A histidine, set in a strand near several methionines, was the most distinctive residue of the site studied on the Streptomyces copper chaperone PCu(A)C. The binder was a nanobody, and both chains are numbered sequentially rather than by an antibody scheme. All structures and effects on binding are computed estimates, and none was measured.

Target sequence: MTACSDGGGKPSAGSHSGAPALAVSGAYMPQPVGDLAAGFLVVKNTGKGDDELTSVTSPLSDSVSIHKTVDDRMVEVKSFDVPPGGSLDLARGGNHIMLMGIKHPPKQGQSIELDLHFKKTGAIKVTVPVKAANFQPPATP

Starting nanobody: DVQLQASGGGSVQAGGSLRLSCVASQNISNFYSVGWYRQVPGSQRERVALILLGLKMYAGSVEGRFTISRDNAKNSIYLQMNNLKPEDSAVYYCRAVNSGDYWGQGTQVTVSS

Folding the sequences together gives this model.
């Protein structure tokens, strides 16, 4: 007889962990001109544990870095926190991914791959559609 | 078909300052990137400072010393170079990139110790 576990008096089983639960959405890249490109996306963490984006890699470039914005200036950072119940937003004019020395610049309508490396979750592969270079481009009045 | 004219180079002692200017023949305010590269003879051109998608980006070797700026009414970009070092000696080129890739003719900067 397979015992159904009615371990009466037990609180709920350890289905609750401090693990992150990450989902990536909204990825895009404005079509690069030359050897530099920016990548944008959102990482949501619906889990109870924190996580940390520590690096990004791509077949497109050997030099990929993550940046915050201070005033109107890019500043490279070593990591971004992804707090439990929160998100990491990489958006135009804000925090972002930079690809430098691009080997084969993609065109609008193509996609590229990013590998997001998280401290706890490990790697998440993201397919990133390439949008028009002027897709909501930054305009400096 | 975009013409870029760089100027403002010269000779200066280490610790000095120079301001480079680059005037474009047409409006470059919405270009993908605009900025400055430099080249020492026998080497590849290296990125110095850009305005890329509206954000400023600096080479690590010049961060805190150089400031890029833009005057859209004059179709101009500038590079303020402070606390110059002998290793900053190079020909400085402005570049503007949209669907095309345009370079200025360059201006020599010489920093003596």

In the starting model, the binder's CDR2 laid Leu52, Leu55 and Met57 around target Met74. Binder Lys56 paired its backbone with target Asp72 and Met74 and formed a salt bridge with Asp72, while framework Glu63 formed another with target Arg73. Tyr32 of CDR1 rested on target Pro32 and hydrogen-bonded to the backbone of target Leu36, and Val97 of CDR3 met target Val33.

## Design 1: Y32F+L53F+N98Y

The Y32F+L53F+N98Y variant was predicted to bind far worse and was dropped. It removed the hydroxyl of binder Tyr32 and put rings at binder positions 53 and 98, which had only grazed the target. No reliable pose emerged, so contacts could not explain the loss.

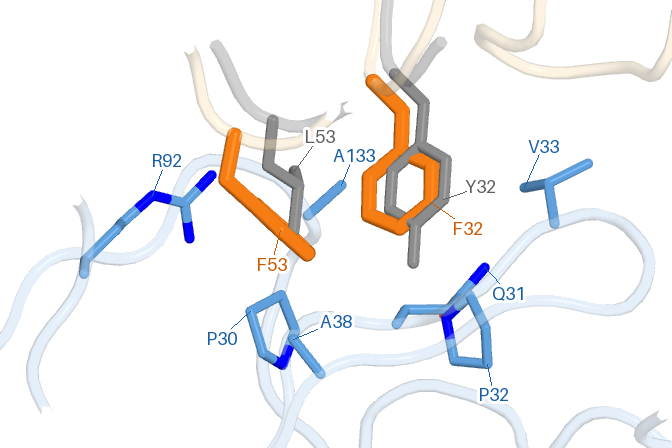
Y32F and L53F near target Pro32, Val33 and Arg92, with old side chains in gray, new ones in orange and target residues in blue. These views use one predicted model apiece and draw its polar contacts as dashes; the description keeps to bonds found in a majority of the models.

## Design 2: Y32N+L55P+G100N

With Y32N+L55P+G100N applied, predicted binding was reduced, and the complex could not be placed with confidence. Binder Leu55 had lain against target Asp72, Met74 and Gly93. Proline there may have distorted the neighbouring backbone pairing, although no substitution was tested alone.

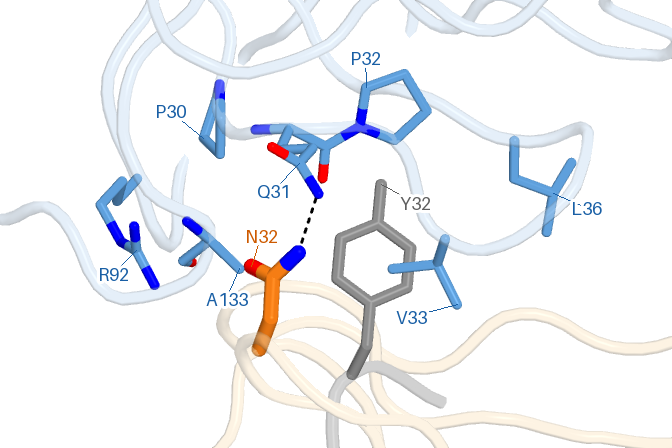
Y32N beside target Pro32, Val33 and Leu36.

## Design 3: Y32L+L50I+Y58M

The computed verdict on Y32L+L50I+Y58M was an impaired binder. Binder Leu32 met target Val33 and Ala133 in place of the tyrosine's contacts, Met58 retained little of the packing on target Arg73, and position 50 still only brushed target Leu36. Binder Ser33 gained target Val33, but Leu52 lost target Leu36. The cost could not be assigned to any one change.

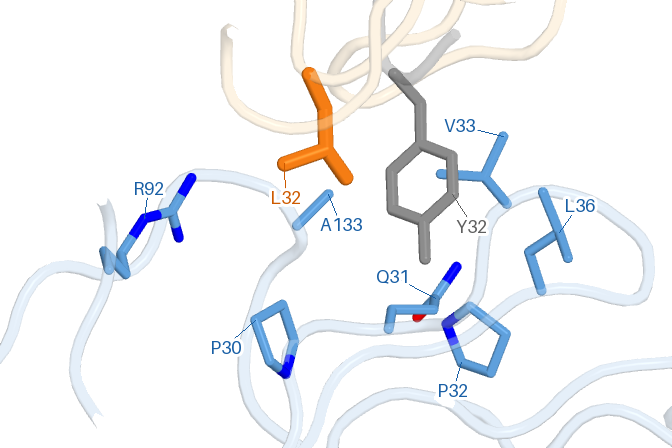
Y32L with target Val33, Leu36 and Ala133.

## Design 4: N30V

Under N30V, the modelled interface became weaker. Neither side chain at this CDR1 position made lasting contact, yet the pose shifted: binder Arg95 gained a salt bridge with target Asp35, and binder Tyr32 lost its hydrogen bond. The effect was presumably indirect, perhaps through loop shape.

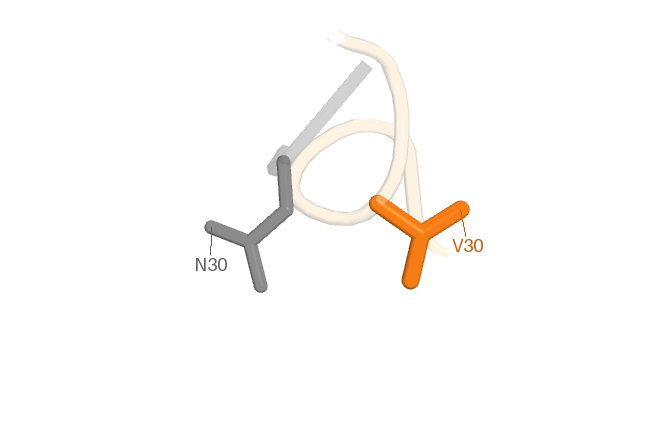
N30V, with the old binder laid onto the new pose and no target residue close enough to draw.

## Design 5: L52H+L53F

Introducing L52H+L53F greatly decreased predicted affinity and left no dependable pose. Binder Leu52 had sat among target Leu36, Met74 and Met98, a nonpolar patch that may suit histidine poorly. However, L53F had also featured in the first design and could equally have been responsible.

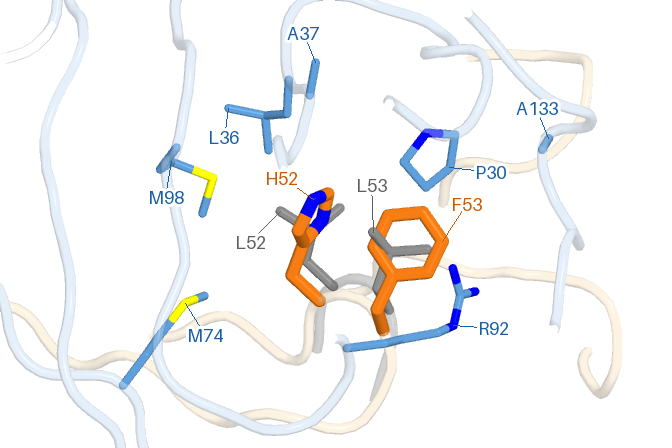
L52H and L53F near target Leu36, Met74, Arg92 and Met98.

## Design 6: S29Y+L55F

The S29Y+L55F variant brought no clear gain or loss in predicted binding, so the starting nanobody remained the best design so far. Binder Phe55 reached further than leucine, adding target Phe40, Arg92, Gly94 and His96, while binder Tyr29 stayed out of the interface. The new packing may have been offset as binder Leu52 left target Met74 and binder Lys56 lost its salt bridge.

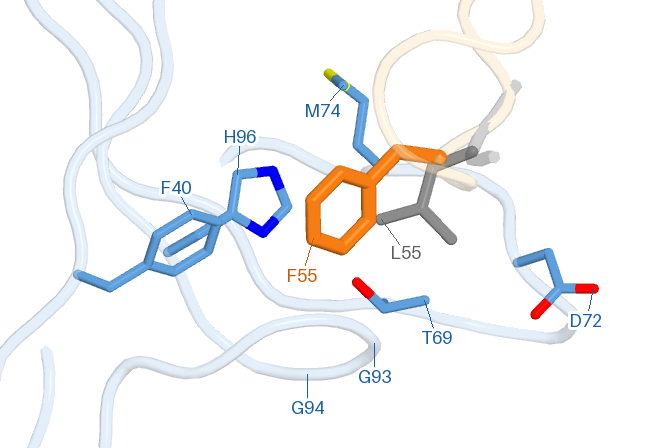
L55F among target Phe40, Met74, Gly94 and His96.

## Design 7: L52F+L55Y

With L52F+L55Y applied, predicted binding was enhanced, and both substitutions were carried forward. Binder Phe52 kept target Leu36 and Met98 and exchanged Met74 for Ala37 and Ala38. Binder Tyr55 packed much as phenylalanine had, but also hydrogen-bonded to target His96 and the backbone of Ala91, Gly93 and Gly94. A hydroxyl-bearing ring plausibly suited this glycine-rich turn. Together the gains apparently outweighed losing the binder's Lys56 salt bridge and its Met57 contact with target Met100.

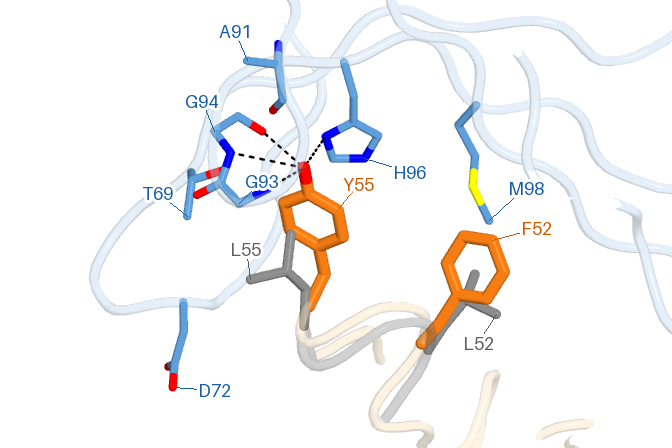
L52F and L55Y with target Ala91, Gly93, Gly94, His96 and Met98.

## Design 8: M57Y

The computed verdict on M57Y was a roughly equivalent binder, and methionine was retained. The tyrosine kept target Met74 but traded Leu36 and Met98 for Met100. Nearby, binder Ser33 and Phe52 gained target Val33, while binder Tyr32 exchanged target Pro32 and its hydrogen bond for target Asn134. These changes seemed to cancel.

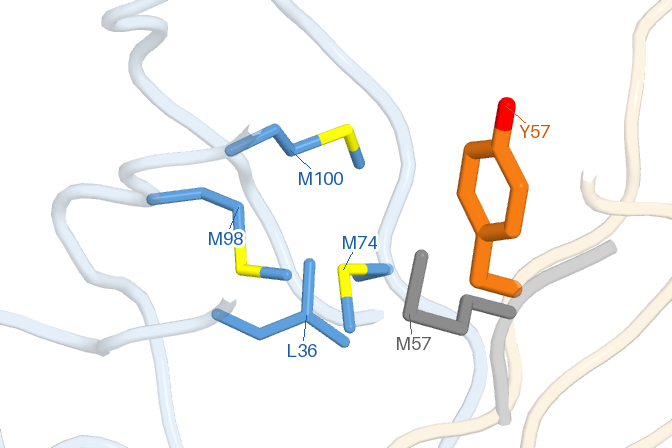
M57Y beside target Leu36, Met74, Met98 and Met100.

## Design 9: Y32G

Under Y32G, the modelled interface became stronger, giving a new best design so far. Glycine only skimmed target Val33, giving up the tyrosine's hydrogen bond and its packing on target Gln31, Pro32 and Ala133. In return, binder Ser33 and Phe52 settled on target Val33, and the Lys56 salt bridge to target Asp72 returned. Less bulk or a freer backbone may have let the neighbours seat better.

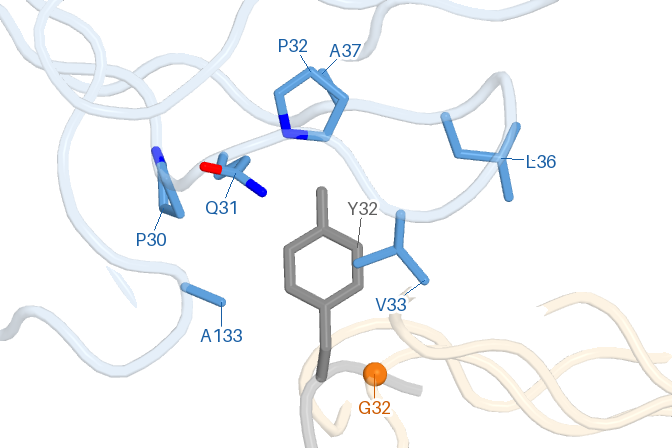
Y32G near target Gln31, Pro32, Val33 and Leu36.

## Design 10: L53R

Introducing L53R decreased predicted affinity. Leucine had made only light contacts, whereas arginine hydrogen-bonded to the backbone of target Gln31 but brought its positive charge close to target Arg92. Binder Tyr55 also lost its hydrogen bonds to target Gly93 and Gly94. Repulsion and the disturbed tyrosine were both plausible causes.

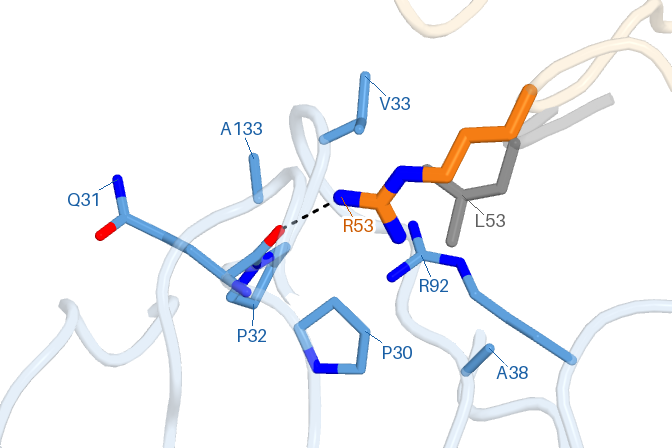
L53R with target Gln31 and Arg92.

## Design 11: F52L

The F52L variant was predicted to bind worse and was discarded. The restored leucine still met target Val33, Leu36 and Met98, but not Ala37 or Ala38. This reversion isolated a contribution from binder Phe52, probably because its broad ring covered more of the nonpolar surface.

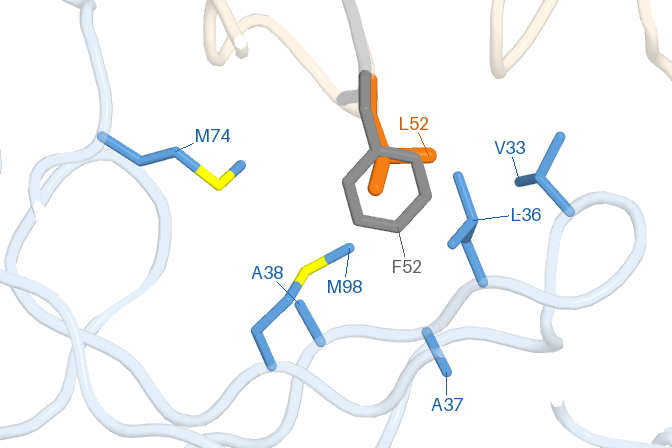
F52L against target Val33, Leu36, Ala37, Ala38 and Met98.

## Design 12: S33L+L50W+Y55N

With S33L+L50W+Y55N applied, expected binding was sharply reduced. Binder Leu33 added target Leu36, Trp50 reached target Met100, and Arg95 paired with target Asp35. Binder Asn55, however, kept only target Met74, losing the packing and hydrogen bonds at Gly93, Gly94 and His96. That loss was a likely cause, though the larger side chains may have contributed.

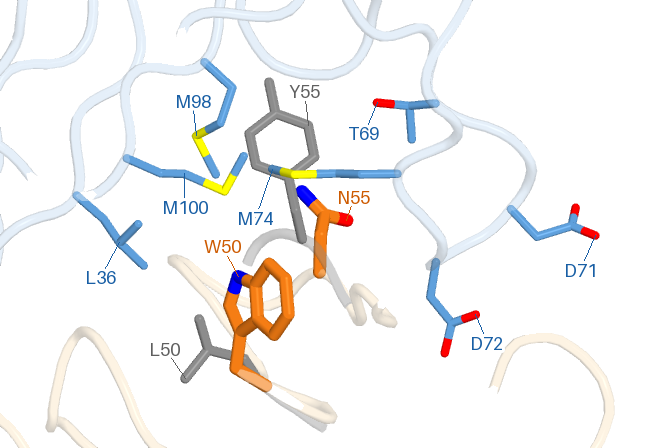
L50W and Y55N near target Leu36, Met74 and Met100.

## Design 13: M57L

For M57L, the prediction was again an essentially equivalent binder, and the substitution was not kept. Leucine lay against target Met74 just as methionine had. Taken with the earlier tyrosine, this suggested that binder position 57 tolerated hydrophobic side chains of varied shape.

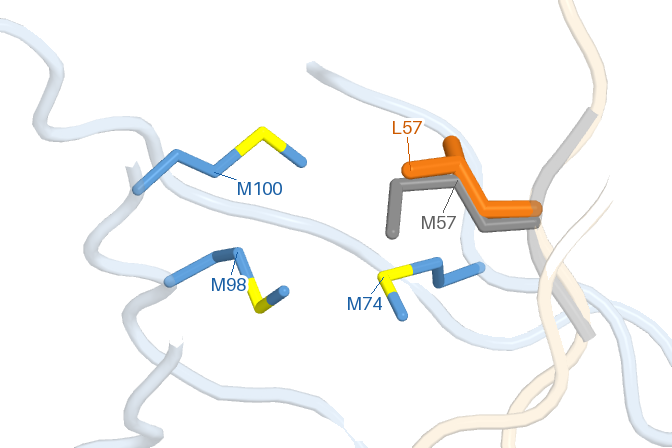
M57L beside target Met74, Met98 and Met100.

## Design 14: V34I+V97I+S99D

Under V34I+V97I+S99D, the modelled interface became stronger, and all three substitutions were carried forward. The longer Ile97 of CDR3 kept target Val33 and reached Gly34, while framework Arg47 gained a salt bridge with target Asp35. Binder positions 34 and 99 had no persistent contact before or after, but indirect effects remained possible, so Ile97 could not take sole credit.

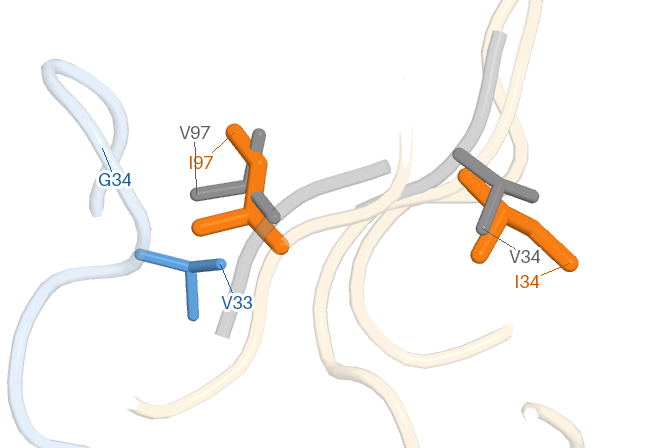
V34I and V97I with target Val33 and Gly34.

## Design 15: Y55Q

Introducing Y55Q lowered predicted affinity. Glutamine hydrogen-bonded to target Thr69 and the Gly93 backbone and still touched Met74, but it lost the packing on target Gly94 and His96 and the bonds to Ala91 and Gly94. Polarity alone apparently could not replace the ring and reach of binder Tyr55.

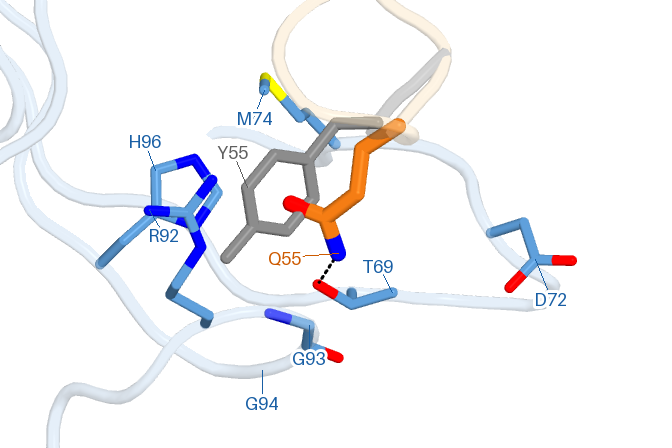
Y55Q among target Thr69, Met74, Gly93, Gly94 and His96.

## The best design and the target's preferences

Design 14 was the best overall. It carried Y32G+V34I+L52F+L55Y+V97I+S99D and was predicted to bind far better than the starting nanobody, with a confidently modelled interface.

Final sequence: DVQLQASGGGSVQAGGSLRLSCVASQNISNFGSIGWYRQVPGSQRERVALIFLGYKMYAGSVEGRFTISRDNAKNSIYLQMNNLKPEDSAVYYCRAINDGDYWGQGTQVTVSS

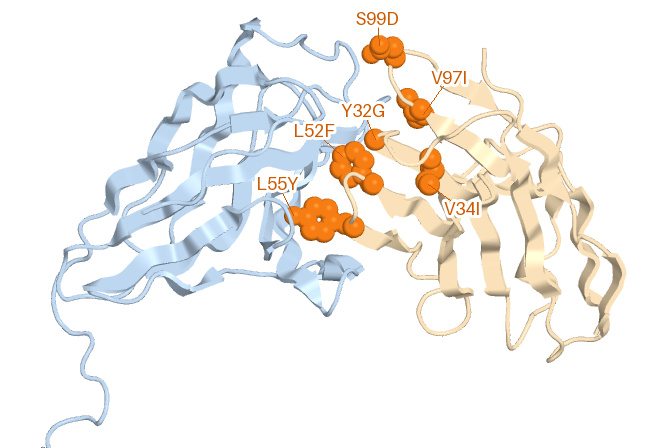
The final complex, with the target in pale blue, the binder in pale orange and side chains that differ from the start as orange spheres.

The predictions favored an interface carried by CDR2. At binder position 55 they preferred tyrosine, which packed against target Met74 and His96 while hydrogen-bonding to the backbone of Ala91, Gly93 and Gly94. At position 52 they preferred phenylalanine, spread over target Val33, Leu36, Ala37 and Met98, whereas position 57 accepted methionine, leucine or tyrosine. The binder's Lys56 backbone pairing and the salt bridges from its Arg47, Lys56 and Glu63 to target Asp35, Asp72 and Arg73 completed this surface, although those binder residues were never varied.

Near target Val33, the predictions favored glycine at binder position 32 and, as part of a combined change, isoleucine at 97. They disfavored arginine at binder position 53 beside target Arg92, smaller polar residues at 55, a return to leucine at 52, and valine at 30, even though that position lay outside the contact surface.